Researcher: The surface this antibody Fv covers is a patch of helices and connecting loops on a bacterial ATPase/histidine kinase/DNA gyrase B/HSP90 domain protein, possibly just one domain of it.

The target sequence is: MEQLGERIGLSRVQLYRKTKTLCGYSPNELLRATRLKRAASLLASTEKTIAEITYEVGFSSPSYFTKCYKEFFGENPANFLKRKNENTGL

The starting heavy and light chains are: VH: EVQLVQSGAEVKKPGASVKVSCKASGYNFLKSRISWVRQAPGQRLEWMGYIIIIVDYKKYNEKFTGRVTITRDTSASTAYMELSSLRSEDTAVYYCARISGDVFSPPSNYLAYWGQGTLVTVSS VL: DIQMTQSPSSLSASVGDRVTITCRASQDISDDLNWYQQKPGKAPKLLLYYASNLQSGVPSRFSGSGSGTDYTLTISSLQPEDFATYFCQQNYNAPITFGGGTKVEIK

Predicted complex (target, then binder):
């Protein structure tokens, strides 16, 4: 966030206010949305574990990642993997 | 107050398409996940898919893959569901429904707010 | 897909009766089950989430119980406004799926 603000000439406070005004989310909420969307792509396209994906996309723990993923997508990432593995014979 | 107002009833011929709108008010449209659910006469509710508005992420029930397209217009606070290649068995009431909270704040994953429904009749 | 089976499909009861409606999932859904009420010509209304949690504004005569594959909606003292169809819905796995409904008729 600070790096983005410096690159476009905004303070951290100004970036926060502008992001809130434009879309109603904080920069941290937008970052979490991006991380979760990337996690869904990795779950679908790779054989990585939930723990590997958790840390790769920038979450601090698999349990927090799983909670956020379920809230965002409406499904536990483990349940997605179970269905994917059954469909592929893995 | 959260409100979802849907477009009016439609009569279509087999093979046509229908696009139903769902205009949201009373909350920040970008914070929600909106599902589309239909109910044929005398039948159970059937989930068609959803859209996560902020990231334009869509997930579809595989039963409808290739025929359903869910979109949004953030400037109009409106979600859309388009169903193509209509058949008589697509005659149903189509609902949009929003989760109870937002995608970042629990408790959020229950369809707590529903549009009034849009009857789509497909007849020869 | 997770199949949801409700019973009974319909029932008749008198005002004041205790009514129970059951919902069975084709697999363990870990209490991730919601209950809805739907009156004729109206959209569904959420009653309960996570099997037993009462949605805001819903009367306390509605309660939920169960675990694993078997879940129950109970109306402790049926009121005239409770004439409706009731649906369960699993929220455990996509696609989310609904039960066939139980129509409750007032004698």
């Amino acid at each position: 966030m600070e790096q983005l603000g410096e690159r476009i000439g905004l303070s951290r406070v100004q970036l926060y206010r502008k992001t809130k005004t434009l879309c109603g989310y904080s920069p941290n909420e937008l970052l979490r949305a991006t991380r979760l969307k990337r996690a869904a792509s990795l779950l679908a396209s790779t054989e990585k574990t939930i723990a590997e994906i958790t840390y790769e996309v920038g979450f601090s723990s698999p349990s927090y990642f799983t909670k956020c993923y379920k809230e965002f997508f409406g499904e536990n990432p483990a349940n997605f993997l179970k269905r994917k593995n059954e469909n592929t014979g893995l | 107050e959260v409100q979802l107002v849907q477009s009016g009833a439609e009569v279509k011929k087999p093979g046509a398409s229908v696009k139903v709108s769902c205009k949201a008010s009373g909350y920040n449209f970008l914070k929600s996940r909106i599902s589309w659910v239909r109910q044929a006469p005398g039948q159970r509710l059937e989930w068609m898919g959803y859209i996560i508005i902020i990231v334009d992420y869509k997930k579809y029930n595989e039963k409808f893959t290739g025929r359903v397209t869910i979109t949004r217009d953030t400037s109009a606070s409106t979600a859309y569901m388009e169903l193509s290649s209509l058949r008589s068995e697509d005659t149903a009431v189509y609902y949009c429904a929003r989760i109870s909270g937002d995608v970042f704040s629990p408790p959020s994953n229950y369809l707590a707010y529903w549009g009034q429904g849009t009857l789509v009749t497909v007849s020869s | 897909d997770i199949q949801m089976t409700q019973s009974p499909s319909s029932l008749s009861a008198s005002v004041g009766d205790r009514v129970t409606i059951t919902c069975r999932a084709s697999q363990d859904i870990s209490d991730d089950l919601n209950w809805y009420q739907q009156k004729p010509g109206k959209a569904p209304k959420l009653l309960l989430y996570y099997a037993s949690n009462l949605q805001s504004g819903v009367p306390s005569r509605f309660s939920g119980s169960g675990s694993g594959t078997d879940y129950t909606l109970t109306i402790s003292s049926l009121q005239p406004e409770d004439f409706a169809t009731y649906f369960c819905q699993q929220n455990y796995n996509a696609p989310i799926t609904f039960g066939g409904g139980t129509k409750v008729e007032i004698k």

What holds them together?

Modeller: The structures and binding effects are all model predictions, so experiments might show something different. Numbering runs sequentially along each chain, not by an antibody scheme.

Heavy Y50, I52, V55 and Y57 gather around target F72 and F73, while heavy L30, K31, I54 and F104 meet the region around target Y25. Salt bridges join heavy K59 to target E75 and light D32 to target K70, and light CDR3 reaches target N79.

Researcher: What does heavy F104->D, in CDR3, do?

Modeller: That design is expected to be a much weaker binder than the start, which remains the running best. The phenylalanine lies against target Y25, E29, R32, A33 and F72. With aspartate there is no reliable bound structure, probably because a short acid cannot cover that surface and would bring negative charge near target E29.

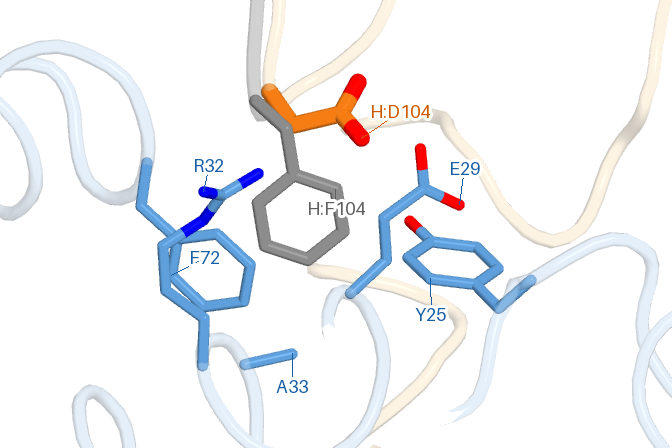
Heavy F104->D, with the old side chain in gray, the new one in orange, and target Y25, E29, R32, A33 and F72 in blue. These views use one predicted model apiece and draw its polar contacts as dashes; the text counts only contacts that most of the models share.

Researcher: And heavy P106->E, in the same loop?

Modeller: A stronger binder is expected, and this becomes the running best. Proline and glutamate both only graze target E71, so the local contacts don't explain the gain. Elsewhere, heavy V55 picks up contact with target A33. Removing proline's backbone constraint may let the binder settle differently.

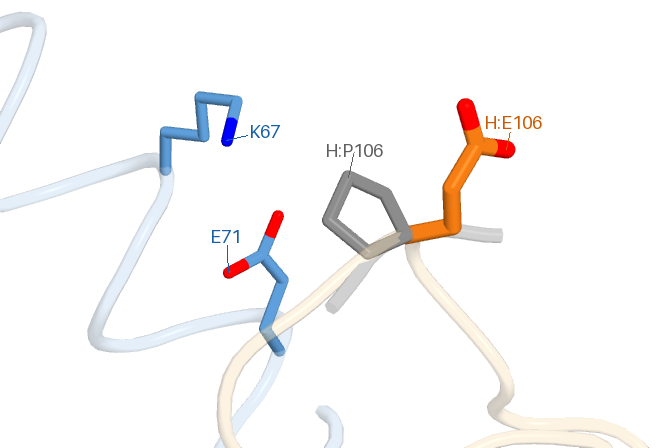
Heavy P106->E beside target K67 and E71.

Researcher: What about heavy Y57->R and V103->I together with light Y50->K and A94->V?

Modeller: The combination is expected to be a much weaker binder, so none of it is kept. Heavy positions 57 and 103 still touch target F73 and F72, respectively, while light position 50 loses a faint contact with target K70. Light V94 rests against target E75, and its backbone hydrogen bonds to target R83, whereas alanine's bonds to E75. Heavy I54 also loses target L30, and heavy V55 loses target A33 and its bond to target K37. No single mutation can be blamed.

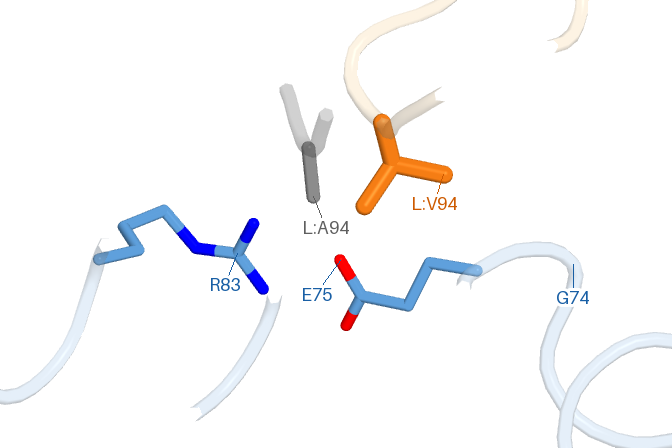
Light A94->V with target G74, E75 and R83.

Researcher: How does heavy Y50->H, in CDR2, fare?

Modeller: It is expected to be a much weaker binder than the running best. Tyrosine both leans on target F73 and hydrogen bonds to its backbone. The shorter histidine hardly reaches that residue, and a new contact there from heavy R33 apparently cannot compensate.

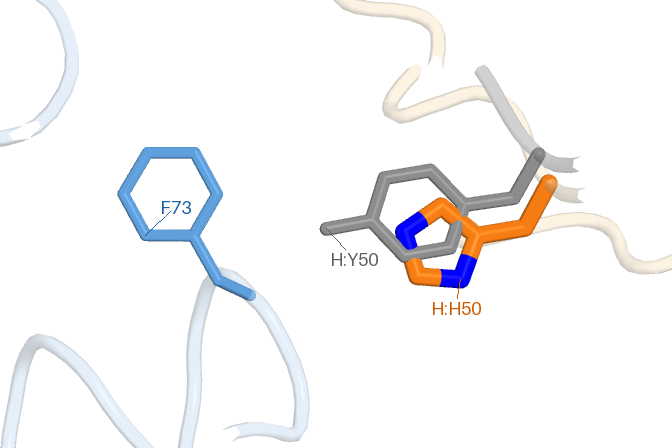
Heavy Y50->H next to target F73.

Researcher: And heavy Y50->R?

Modeller: This too is expected to be a much weaker binder, so tyrosine stays. Arginine keeps the hydrogen bond to the target F73 backbone but loses the packing. Heavy K31 and F104 gain contacts with target G24 and L36, respectively, without rescuing the design. Both replacements suggest that the fit of the tyrosine ring matters, and that the bond alone is insufficient.

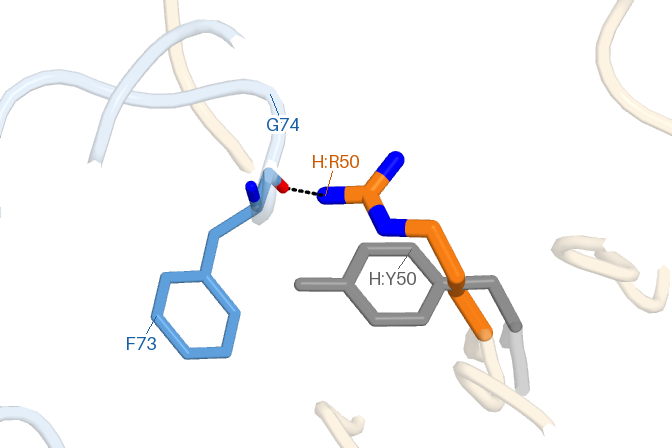
Heavy Y50->R with target F73 and G74.

Researcher: Further along that loop, what comes of heavy I54->F?

Modeller: The design is expected to be a weaker binder and is set aside. Isoleucine touches target Y25, L30, A33 and F72; phenylalanine keeps Y25 and L30 but trades the others for target C23. Neighbouring heavy V55 loses its hold on target A33 and K37, which suggests that the larger ring displaces the loop.

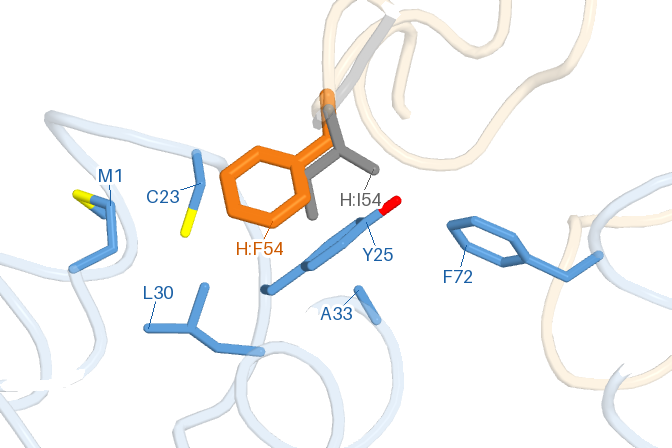
Heavy I54->F among target C23, Y25, L30, A33 and F72.

Researcher: What happens next door with heavy V55->W?

Modeller: A much weaker binder is expected, and valine is retained. It nestles against target A33, K37 and F72, with its backbone hydrogen bonded to K37. The tryptophan design cannot be placed on the target with confidence, plausibly because the space is too tight for an indole.

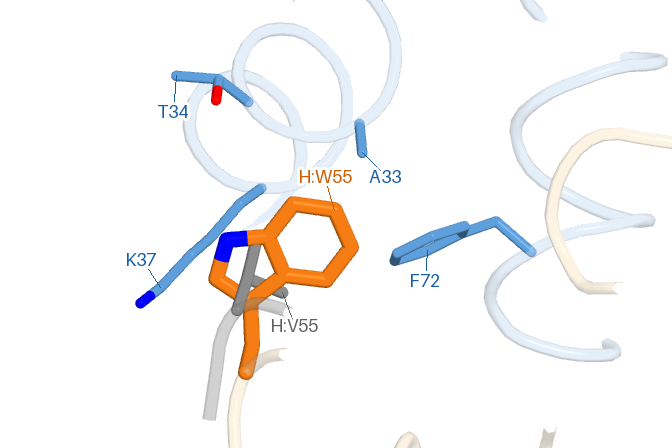
Heavy V55->W with target A33, T34, K37 and F72.

Researcher: And heavy R33->S, in CDR1?

Modeller: That is expected to be a much weaker binder, leaving the running best unchanged. Arginine hydrogen bonds to the backbone of target E71 and F72. Serine yields no trustworthy complex to inspect, but it is probably too short to reach those carbonyls.

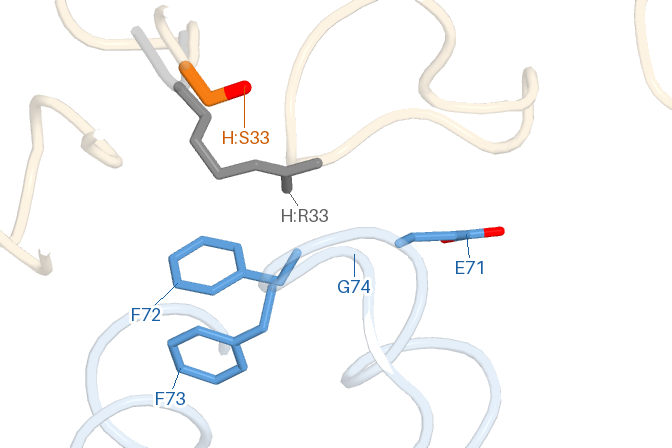
Heavy R33->S beside target E71, F72, F73 and G74.

Researcher: What does heavy N109->L do in CDR3?

Modeller: It gives what is expected to be a weaker binder, so asparagine stays. In the running best, asparagine sits against target G74, and leucine does likewise. However, heavy Y50 loses its packing against target F73, so the cost may be indirect.

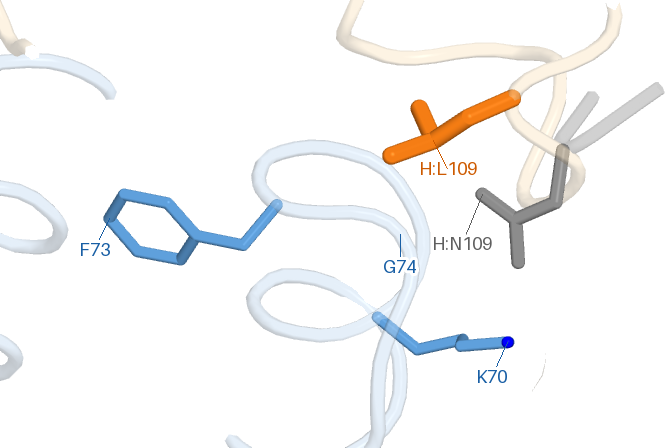
Heavy N109->L with target K70, F73 and G74.

Researcher: How about light N93->I, in that chain's CDR3?

Modeller: This design is expected to be a stronger binder, and light I93 joins heavy E106 in the running best. Both the old and new side chains lie against target N79. Isoleucine may offer a snugger nonpolar surface, though the unchanged contact doesn't establish why it helps.

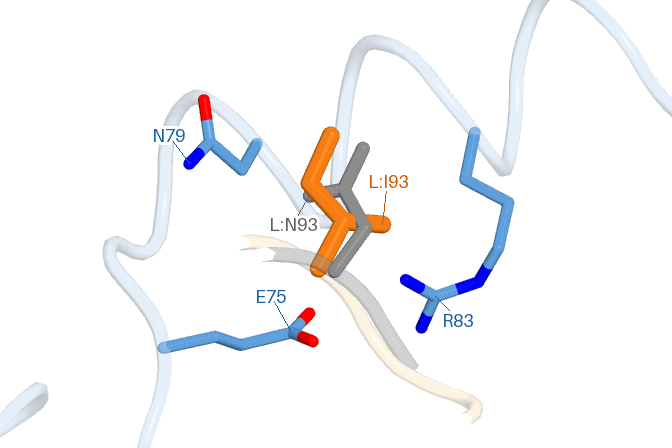
Light N93->I near target E75, N79 and R83.

Researcher: Suppose heavy Y50->F, I52->T and E106->Y come with light Y92->R?

Modeller: The result is expected to be a much weaker binder, and all four are dropped. Heavy F50 touches target F73 and G74 but lacks the hydroxyl that bonds to the F73 backbone. Heavy T52 replaces packing against target F72 and F73 with hydrogen bonds to their backbone. Heavy Y106 lies against target K67 and E71, and light R92 gives up target N79 for a backbone bond to target K70.

The whole binder shifts. Some new bonds form, but heavy R33 loses its bond to target F72, and heavy I54 leaves target L30 and A33. Polar contacts may be a poor exchange for hydrophobic packing here, though the mutations' effects cannot be separated.

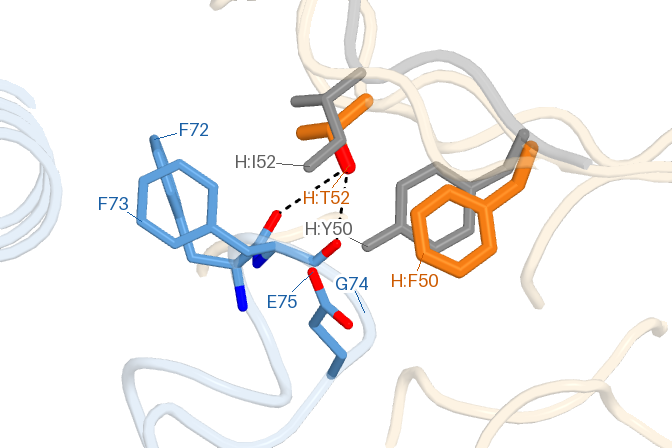
Heavy I52->T and Y50->F near target F72, F73, G74 and E75, with the old binder laid onto the new pose.

Researcher: What about heavy L30->I, S105->E and P107->G with light Y92->W?

Modeller: Together they make what is expected to be a stronger binder, and all four enter the running best. Heavy I30 keeps target Y25 and adds G24. Heavy E105 only brushes target E71, as serine does, and heavy G107 now brushes it too. Light W92 preserves the packing and backbone bond with target N79 while its larger ring reaches target N76.

Elsewhere, heavy K31 gains contact with target E29, and heavy E106 meets target K67 in a salt bridge. Glycine may free the loop to allow that, but no one mutation can take the credit.

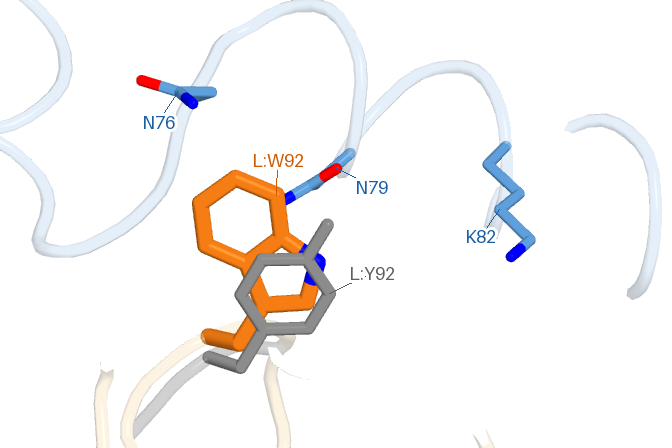
Light Y92->W with target N76, N79 and K82.

Researcher: What follows from light N91->W, also in CDR3?

Modeller: A much weaker binder is expected, so it isn't kept. The asparagine's backbone hydrogen bonds to target K70. With tryptophan no dependable binding arrangement emerges, perhaps because its bulk crowds this part of the interface.

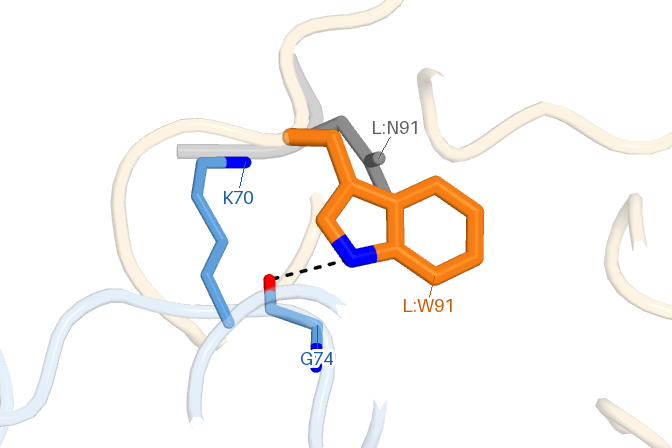
Light N91->W beside target K70 and G74.

Researcher: How does heavy N109->L behave in the present running best?

Modeller: Here it is expected to be a much weaker binder, and is again dropped. Asparagine now hydrogen bonds to the target G74 backbone as well as touching it, and leucine keeps only the touch. Heavy Y50 again loses its packing against target F73, and heavy K31 loses its contact and salt bridge with target E29. Having those polar bonds to lose may explain the larger penalty.

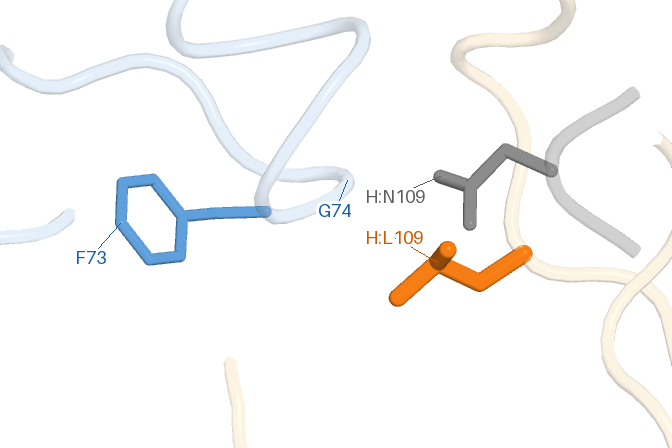
Heavy N109->L near target F73 and G74, with the old binder laid onto the new pose.

Researcher: What does reversing a charge with heavy E106->R do?

Modeller: The design is expected to be about as strong a binder, and glutamate stays. Glutamate forms a salt bridge with target K67 but sits near the negative target E71; arginine instead faces a like charge in K67. Heavy N28 gains target G24, while light N91 loses its bond to target K70 and light W92 loses target N76. With both charges nearby, attraction and repulsion may roughly cancel.

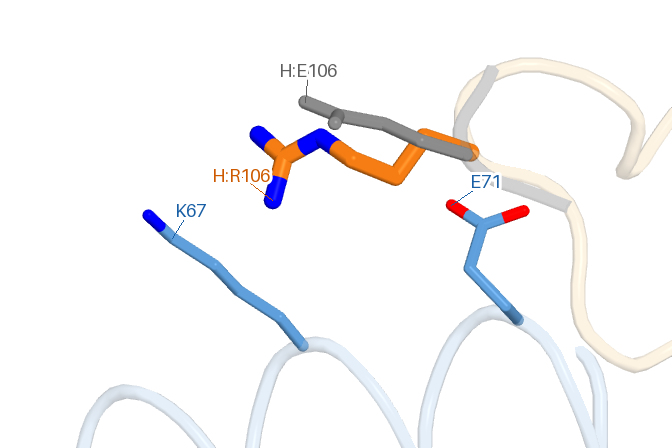
Heavy E106->R with target K67 and E71.

Researcher: And light N91->S?

Modeller: A comparable binder is expected, so the running best stands. Serine only skims target K70 and G74, without the backbone bond to K70, and light W92 loses target N76. That bond seems dispensable, and the contrast with tryptophan suggests that size matters more at this position.

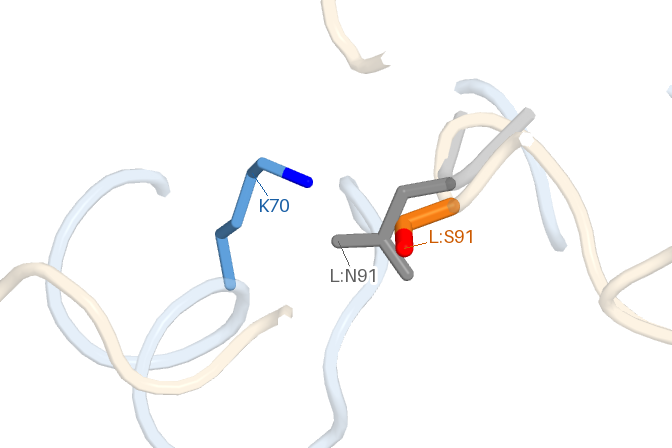
Light N91->S next to target K70.

Researcher: What about heavy E106->T?

Modeller: It is expected to be neither a stronger nor a weaker binder, and isn't adopted. Threonine still touches target K67 and swaps the salt bridge for a hydrogen bond to target E71. Since glutamate, arginine and threonine fare alike, the earlier gain here may owe more to removing proline than to adding charge.

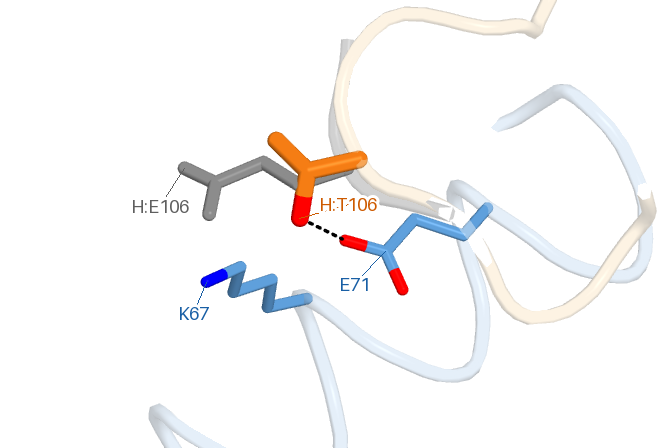
Heavy E106->T beside target K67 and E71.

Researcher: Which design is best overall?

Modeller: The one carrying heavy L30->I, S105->E, P106->E and P107->G with light Y92->W and N93->I. It is expected to be a much stronger binder than the start, and its interface is predicted with confidence.

Its sequences are: VH: EVQLVQSGAEVKKPGASVKVSCKASGYNFIKSRISWVRQAPGQRLEWMGYIIIIVDYKKYNEKFTGRVTITRDTSASTAYMELSSLRSEDTAVYYCARISGDVFEEGSNYLAYWGQGTLVTVSS VL: DIQMTQSPSSLSASVGDRVTITCRASQDISDDLNWYQQKPGKAPKLLLYYASNLQSGVPSRFSGSGSGTDYTLTISSLQPEDFATYFCQQNWIAPITFGGGTKVEIK

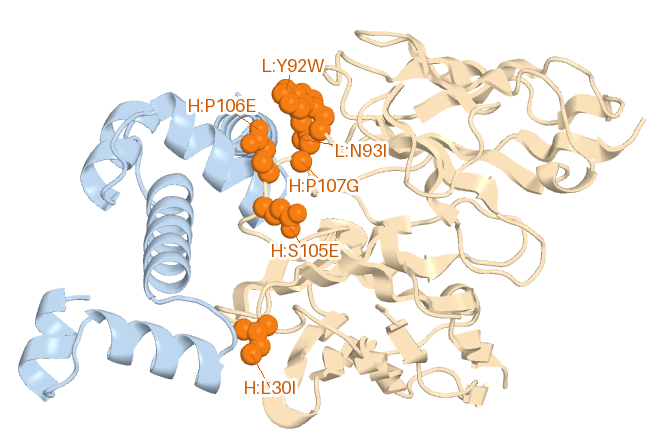
The whole final complex, with the target in pale blue, the binder in pale orange and the side chains that differ from the start as orange spheres.

Researcher: So what does this target want from a binder?

Modeller: The predictions favor a closely fitted hydrophobic cover over target Y25, A33, F72 and F73, with aromatic rings at heavy Y50 and F104 and branched aliphatic side chains at heavy I54, V55 and, less certainly, I52. They also favor side chains that hydrogen bond to the target backbone from E71 to G74, as heavy R33, Y50 and N109 do.

Near target N79 they prefer isoleucine at light 93. Tryptophan at light 92 and glycine at heavy 107 have support only as part of a group, while heavy 106 accepts varied polar side chains. They disfavor large rings at heavy 54, heavy 55 and light 91, an acid at heavy 104, and replacements that sacrifice the ring contact of heavy Y50 or the hydrogen bonding of heavy R33 and N109.